# Side-chain swaps in a minibinder against a peptidase C39 domain

A phenylalanine projects from a loop of the target, a peptidase C39 domain-containing protein from Pectobacteriaceae, just ahead of a strand bearing a tryptophan. Variants of an 88-residue minibinder were compared at this site. All the structures and effects described here were predicted by computation, and none was tested at the bench.

Target sequence: MNRVLPFILEAQQGHLQCWAAIAISLGRFYQRQFVPTQQEFARQVLGANCDQVCSPLQAMRHMHLEYQEQEGILPLIQLKSHLQSGHPLLVAMRYFIGWHLVVIYGVDEEDNVWLADPLYGLTCLPYEQLQQSYLQHYQWSHSYLFVRHIELLTGKSG

Starting binder: MAILKDFPREEQLRLMDRVVEDNREEIERKFPGLFEEPSEKSELFFSQDAVKKLMEELFRRHGIEIGMSLDEFMALFEEYVLRLRRRR

Modelled complex:
């Protein structure tokens, strides 16, 4: 199975704003109406002193992105099914300080995953390697499965 | 200008502790919860580059250049943070 989604990771505009870069990139992928610039979004979420760390999941909620949380590594069969449905995956990786977050937006026939890292850019690596660790320090801990139209189906957009 | 990389590891850790304690309010403002153990409810994401960049600025105020690669610095910082947590 080979599926690579048209996900474009925006370069972050502040040293502490990886969360905004991820949220904006996902917002554009899902074609949300009125996706702001990263700086406008950061100010909307945090106010004037917006070059700070923020919860990416709070940023996702502010962008009205709906997801299902699954603890642990998403099994390859489920990952392929999720990507085939047209949805990227946000992965939270445990680190000694906080979490490291990346977006999986593709998988190929050799079971390599396409990974968007707000720190290190776009990369491609074997799923088996990512299961063991990422960059020798990060351990896949949580998976956030985005869904396209929960907002419309549930009436939460009002 | 002193270069942190050139010190023995125990001196590096003592200098780190001095810099951190002298600047704790600024560090905690920019990176809330940086030194706390991550919990399952924590949603905080800390850029390694952003942490190193702040620490470079703080060390420079103390007359010290770090002189380390990102990987070298994060290894030192991890050892410091884990040591700090064990004192609790």
């Amino acid at each position: 199975m080979n599926r690579v989604l048209p996900f474009i990771l925006e370069a972050q505009q502040g040293h502490l704003q990886c969360w905004a870069a991820i949220a904006i990139s996902l917002g554009r992928f899902y074609q949300r109406q009125f996706v702001p610039t990263q700086q406008e979004f950061a100010r909307q979420v945090l106010g004037a002193n917006c070059d700070q760390v923020c919860s990416p999941l709070q940023a996702m909620r502010h962008m009205h992105l709906e997801y299902q949380e699954q603890e642990g590594i998403l099994p390859l069969i489920q990952l392929k099914s999720h990507l085939q449905s047209g949805h990227p995956l946000l992965v939270a990786m445990r680190y000694f300080i906080g979490w490291h977050l990346v977006v999986i937006y593709g998988v190929d026939e050799e079971d390599n995953v396409w990974l968007a890292d707000p720190l290190y850019g776009l990369t491609c690596l074997p799923y088996e390697q990512l299961q063991q660790s990422y960059l020798q320090h990060y351990q896949w801990s949580h998976s956030y499965l985005f869904v396209r139209h929960i907002e419309l189906l549930t009436g939460k957009s009002g | 200008m002193a270069i942190l990389k050139d010190f023995p590891r125990e001196e590096q850790l003592r200098l780190m502790d001095r810099v951190v304690e002298d600047n704790r309010e600024e560090i905690e403002r920019k990176f809330p919860g940086l030194f706390e153990e991550p919990s399952e409810k924590s949603e905080l994401f800390f850029s390694q580059d952003a942490v190193k960049k702040l620490m470079e600025e703080l060390f420079r105020r103390h007359g010290i250049e770090i002189g380390m690669s990102l990987d070298e610095f994060m290894a030192l910082f991890e050892e410091y943070v884990l040591r700090l947590r064990r004192r609790r």

In the starting model, Met74, Phe77, Glu78 and Val81 of the binder's third helix surrounded that phenylalanine, target Phe96. A binder loop ran alongside target Trp99, and the second helix reached target His15 and Tyr95. Each trial altered the current lead, meaning the best design so far, beginning with this one.

## Trial 1: V81R

With V81R in place, the binder was predicted to underperform the current lead. Binder Val81, on helix 3, had rested against target Phe96, whereas the arginine variant could not be placed reliably. A long, charged side chain was probably a poor substitute for a compact, nonpolar one beside that ring. Valine stayed.

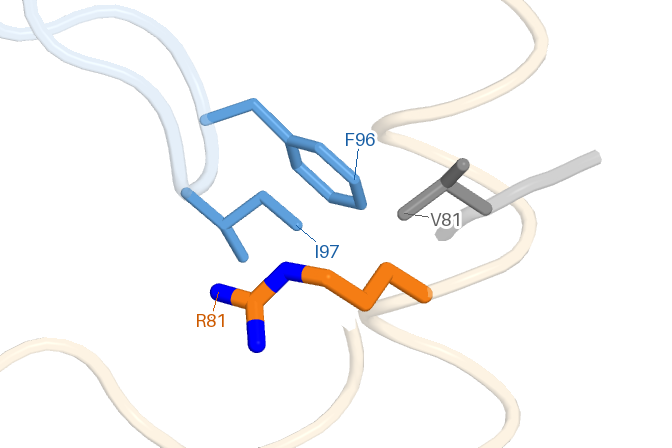
V81R is shown near target Phe96 and Ile97, with the old side chain in gray, the new one in orange and target residues in blue. The close-ups each come from a single predicted structure, whose polar contacts are dashed; some don't hold up in repeat predictions, and the text doesn't count them.

## Trial 2: D49P

D49P appeared to improve predicted binding to the target. Binder Asp49, early in helix 2, had only grazed target Leu119, but proline packed against it. Binder Leu70 also met that leucine, and binder Asp71 hydrogen-bonded to target Tyr120. Meanwhile, binder Phe45 left target Cys18, and binder Gln48 lost its hydrogen bond to target Tyr95.

Proline is often comfortable in a helix's first turn, and its nonpolar ring plausibly suited leucine better than a carboxylate had. This variant became the current lead.

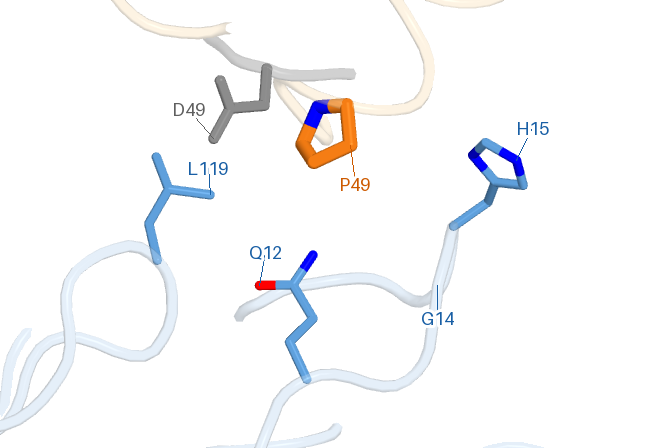
D49P is shown with target Gln12, Gly14, His15 and Leu119.

## Trial 3: E43Q/Q48H

E43Q/Q48H greatly weakened modelled binding. In the binder's loop, Glu43 had lain against target Leu57, while glutamine merely brushed target Trp99. On helix 2, histidine preserved Gln48's contacts with target Tyr95 and Tyr138 and added a hydrogen bond to Tyr120, but gave up Leu119.

Binder Leu70 and Asp71 lost their contacts too. Gains elsewhere, including a salt bridge from binder Glu37 to target Arg94, evidently did not compensate. Reduced packing on the target's leucines may have mattered, though neither swap could be blamed alone.

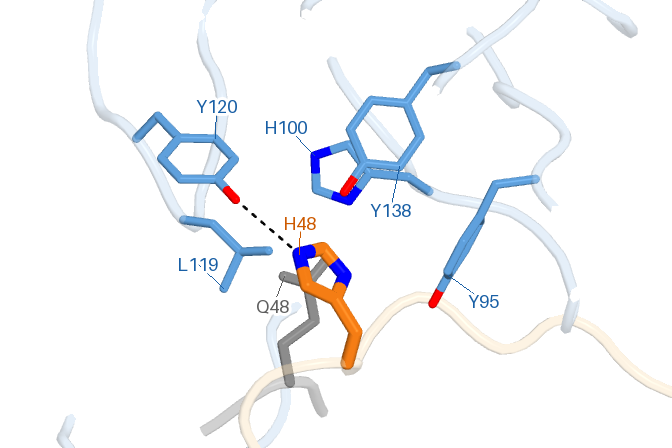
Q48H is shown among target Tyr95, His100, Leu119, Tyr120 and Tyr138.

## Trial 4: R29P/L44K

Versus the current lead, the R29P/L44K variant was predicted to be a much weaker binder. Binder Arg29 had made no consistent contact, and proline scarcely reached target Gln52. In the loop, lysine retained Leu44's backbone hydrogen bond to target Trp99 and added packing there. Among other shifts, binder Phe45 lost target His100, and binder Gln48 lost target Leu119.

The local contacts did not explain so large a drop. Proline, lacking an amide hydrogen, may have disrupted helix 1, but it was not tried separately.

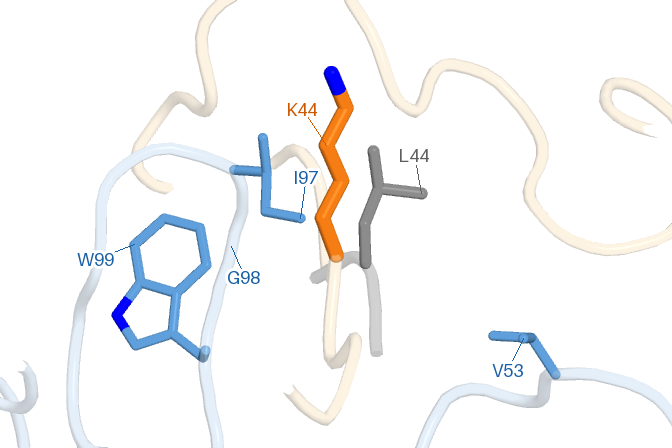
L44K is shown beside target Val53, Ile97, Gly98 and Trp99.

## Trial 5: F31Y/S42Q

With F31Y/S42Q in place, the binder fell far short of the current lead in the predictions. Binder loop residues Phe31 and Ser42 had lightly touched target Asp51 and Trp99, respectively. Both swaps added bulk, which might have disturbed the loop, but the variant yielded no trustworthy arrangement of the complex, and the cause remained open.

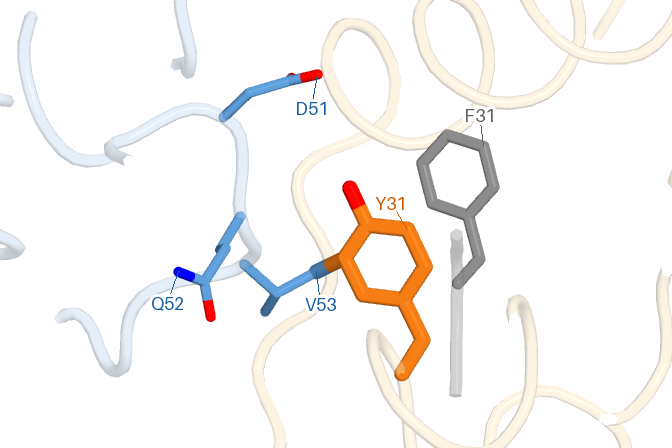
F31Y is shown near target Asp51, Gln52 and Val53.

## Trial 6: K30R/Q48E

K30R/Q48E appeared to impair computed binding. Binder position 30, on helix 1, traded a glancing contact with target Gln52 for one with Val53. Binder Glu48 hydrogen-bonded to target Tyr95, Tyr120 and Tyr138, but lacked glutamine's packing on Leu119, and the contacts of binder Leu70 and Asp71 disappeared.

As in trial 3, extra hydrogen bonds came with less coverage of target Leu119. Stripping water from a carboxylate may also have been costly, although the paired swaps left this uncertain.

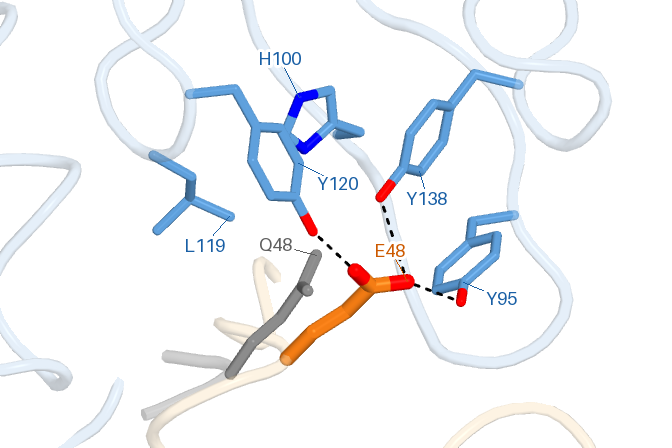
Q48E is shown among target Tyr95, His100, Leu119, Tyr120 and Tyr138.

## Trial 7: E78S

E78S sharply weakened predicted binding. Binder Glu78, on helix 3, had both packed against target Phe96 and hydrogen-bonded to target His137. With serine, the binder's position became uncertain. Glutamate offers a short hydrocarbon stem and a polar tip, and serine probably lacked the reach to do either job.

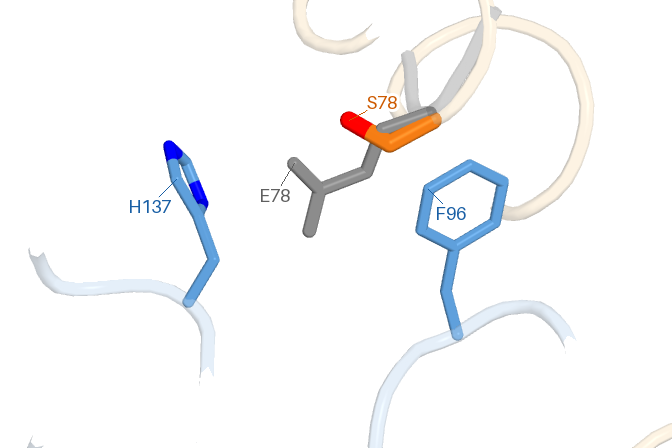
E78S is shown with target Phe96 and His137.

## Trial 8: P32V/V81A

Versus the current lead, the P32V/V81A variant was expected to be by far the weaker binder. Binder Pro32 had skimmed target Val53, and binder Val81 had pressed on target Phe96. No dependable binding geometry emerged after the swaps.

Alanine may have left the ring poorly covered. Together with trial 1, this suggested that position 81 needed moderate nonpolar bulk, though removing proline could also have loosened the binder's loop.

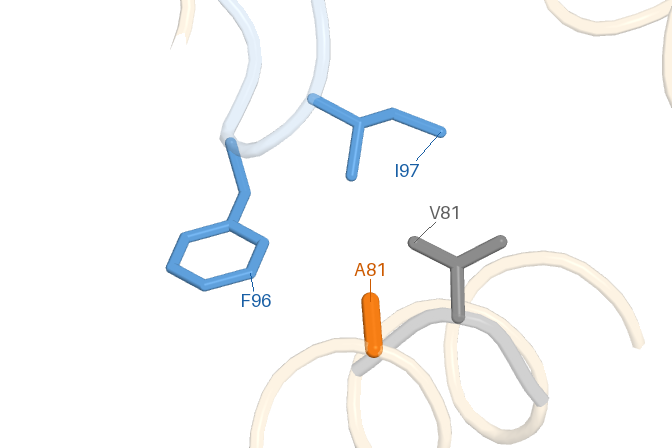
V81A is shown beside target Phe96 and Ile97.

## Trial 9: R85L

With R85L in place, the modelled binder underperformed the current lead by a wide margin. Binder Arg85, on helix 3, had hydrogen-bonded to the backbone of target Phe96. Leucine's side chain cannot make that bond, and the variant had no well-defined placement. Arginine likely helped fasten the helix to the target loop.

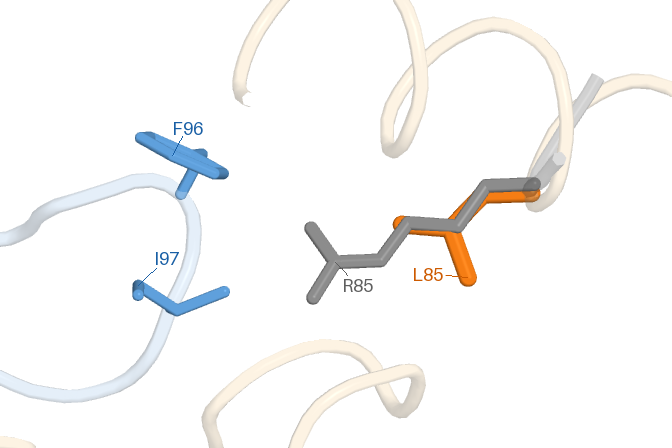
R85L is shown near target Phe96 and Ile97.

## Trial 10: E40N

E40N appeared to have essentially no effect on predicted binding. In the binder's loop, Glu40 had sat near the similarly charged target Glu71, whereas asparagine hydrogen-bonded to target Arg94. The exchange looked favorable, but surrounding water may have muted both the old repulsion and the new bond. The current lead kept glutamate.

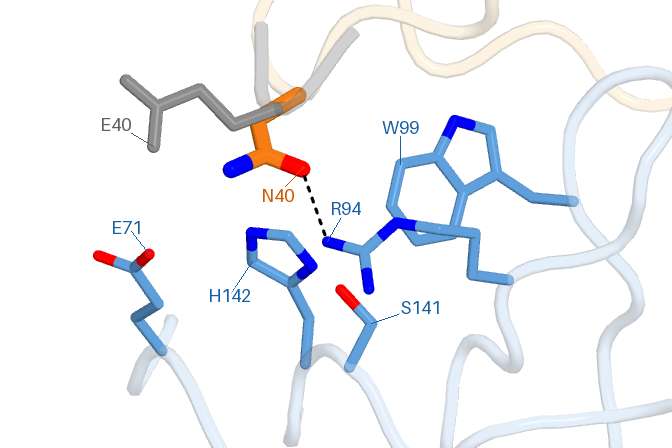
E40N is shown with target Glu71, Arg94, Trp99, Ser141 and His142.

## Trial 11: E43S

E43S substantially weakened computed binding. Binder Glu43 had leaned on target Leu57, while serine settled against target Trp99 instead. Glutamine had also lost the leucine contact in trial 3, despite being similar in length to glutamate. The negative charge might therefore have helped position this loop residue, although no salt bridge was seen.

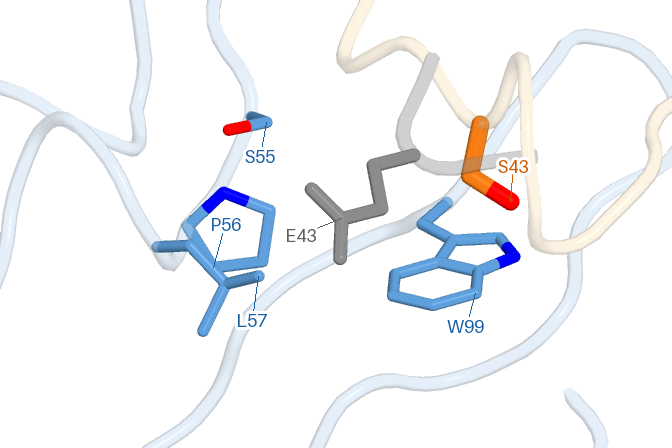
E43S is shown beside target Ser55, Pro56, Leu57 and Trp99.

## Trial 12: F45Y/R85V

Versus the current lead, the F45Y/R85V variant was predicted to bind far more weakly. Binder Phe45 had nestled among target Pro56, Trp99, His100 and Leu101, while binder Arg85 had held the backbone of target Phe96. The new complex could not be modelled with confidence.

Tyrosine's hydroxyl may have been unwelcome in that largely nonpolar patch. However, losing arginine alone had been very costly in trial 9, so this result said little about tyrosine.

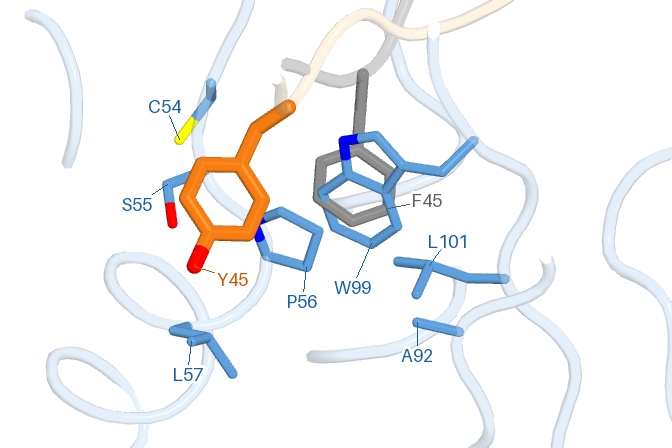
F45Y is shown among target Cys54, Ser55, Pro56, Leu57, Ala92, Trp99 and Leu101.

## Trial 13: R29F/S42N

With R29F/S42N in place, the binder trailed the current lead in predicted binding. Neither residue at binder position 29 engaged the target consistently, and asparagine, like Ser42 before it, only grazed target Trp99. Binder Glu43 even gained hydrogen bonds to target His142 and Tyr144. These contacts did not account for the decline.

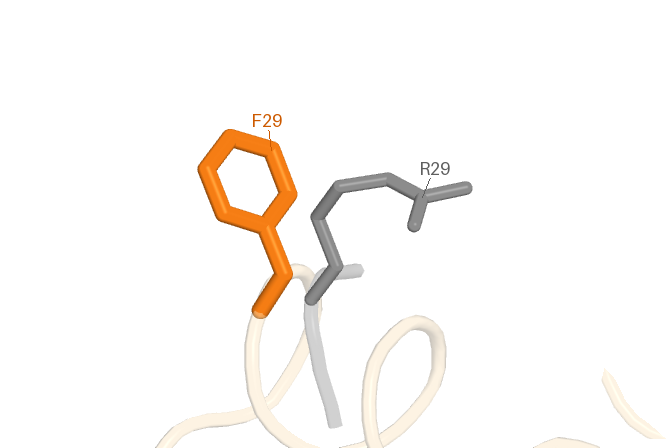
R29F is shown with no target residue near enough to be drawn.

## Trial 14: S47V/K53A

S47V/K53A appeared to improve modelled binding greatly. On binder helix 2, Ser47 had contacted target Gln17, whereas valine packed against target Ile97. Shortening binder Lys53 to alanine left only a faint contact with target His15.

The neighboring binder loop also rearranged. Its Phe46 left target Val53 and Ile97 for Cys18, its Phe45 exchanged target His100 for Ser55, and its Ser42 gained a backbone hydrogen bond to target Trp99. Valine may have taken over the nonpolar contact with target Ile97, freeing binder Phe46 to fit better, but neither swap was tested alone. Both were carried into the new current lead.

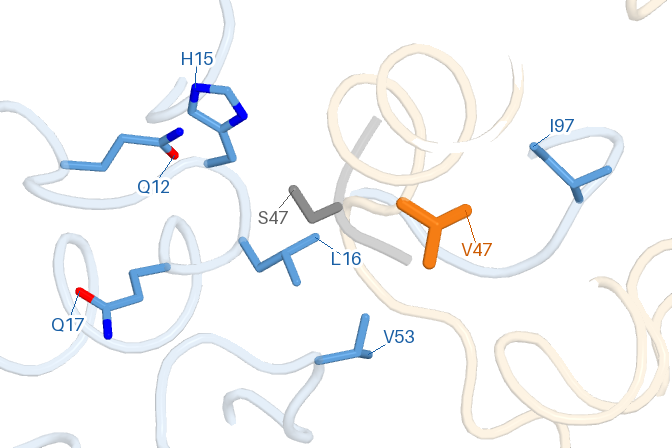
S47V is shown with target Gln12, His15, Leu16, Gln17, Val53 and Ile97.

## Trial 15: L34I

L34I had no appreciable effect on predicted binding. Leucine and isoleucine at this binder loop position both lay against target Ile97. Their similar size and nonpolar character presumably mattered more than their branching, and leucine was retained.

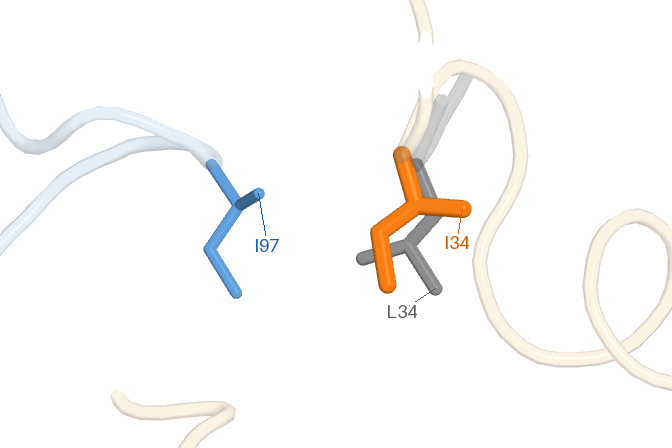
L34I is shown next to target Ile97.

## The final design

The best design overall carried D49P/S47V/K53A. It was predicted to bind far better than the starting design, with a confidently modelled interface.

Final binder: MAILKDFPREEQLRLMDRVVEDNREEIERKFPGLFEEPSEKSELFFVQPAVKALMEELFRRHGIEIGMSLDEFMALFEEYVLRLRRRR

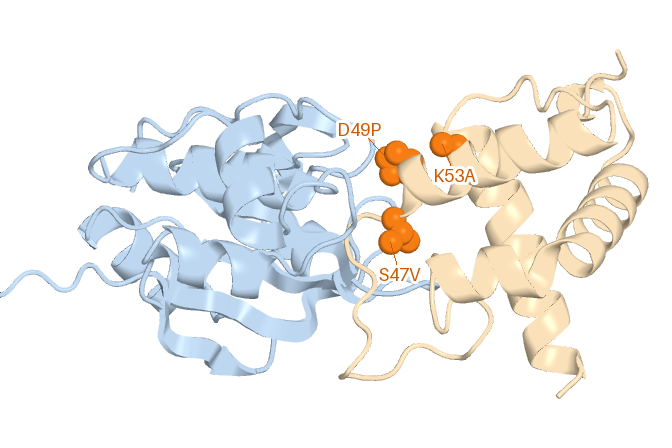
The whole final complex is shown with the target in pale blue, the binder in pale orange and the side chains changed by D49P/S47V/K53A as orange spheres.

## What this target wants from a binder

The predictions favored enclosing target Phe96 with binder Met74, Phe77 and a compact, nonpolar Val81. They also favored long polar side chains nearby, with binder Glu78 reaching target His137 and binder Arg85 reaching the target backbone.

In the binder's loop, the preferred arrangement paired the backbones of Leu44 and Phe46 with target Trp99. Aromatic rings supplied the packing: binder Phe45 against target Val53, Pro56, Trp99 and Leu101, and binder Phe46 in a pocket including target Cys18, Trp19, His100 and Pro118. Glutamate was preferred at binder position 43, although its contact was absent from the final model. Positions 34 and 40 tolerated modest swaps.

On helix 2, the models favored nonpolar Val47 against target Ile97, together with a small Ala53, and neutral Gln48 and Pro49 against target Leu119. They disfavored shortening binder Glu43 or Glu78, placing arginine at position 81, and making position 85 nonpolar. Variants that gained hydrogen bonds while giving up packing on target Leu119 were also predicted to bind more weakly.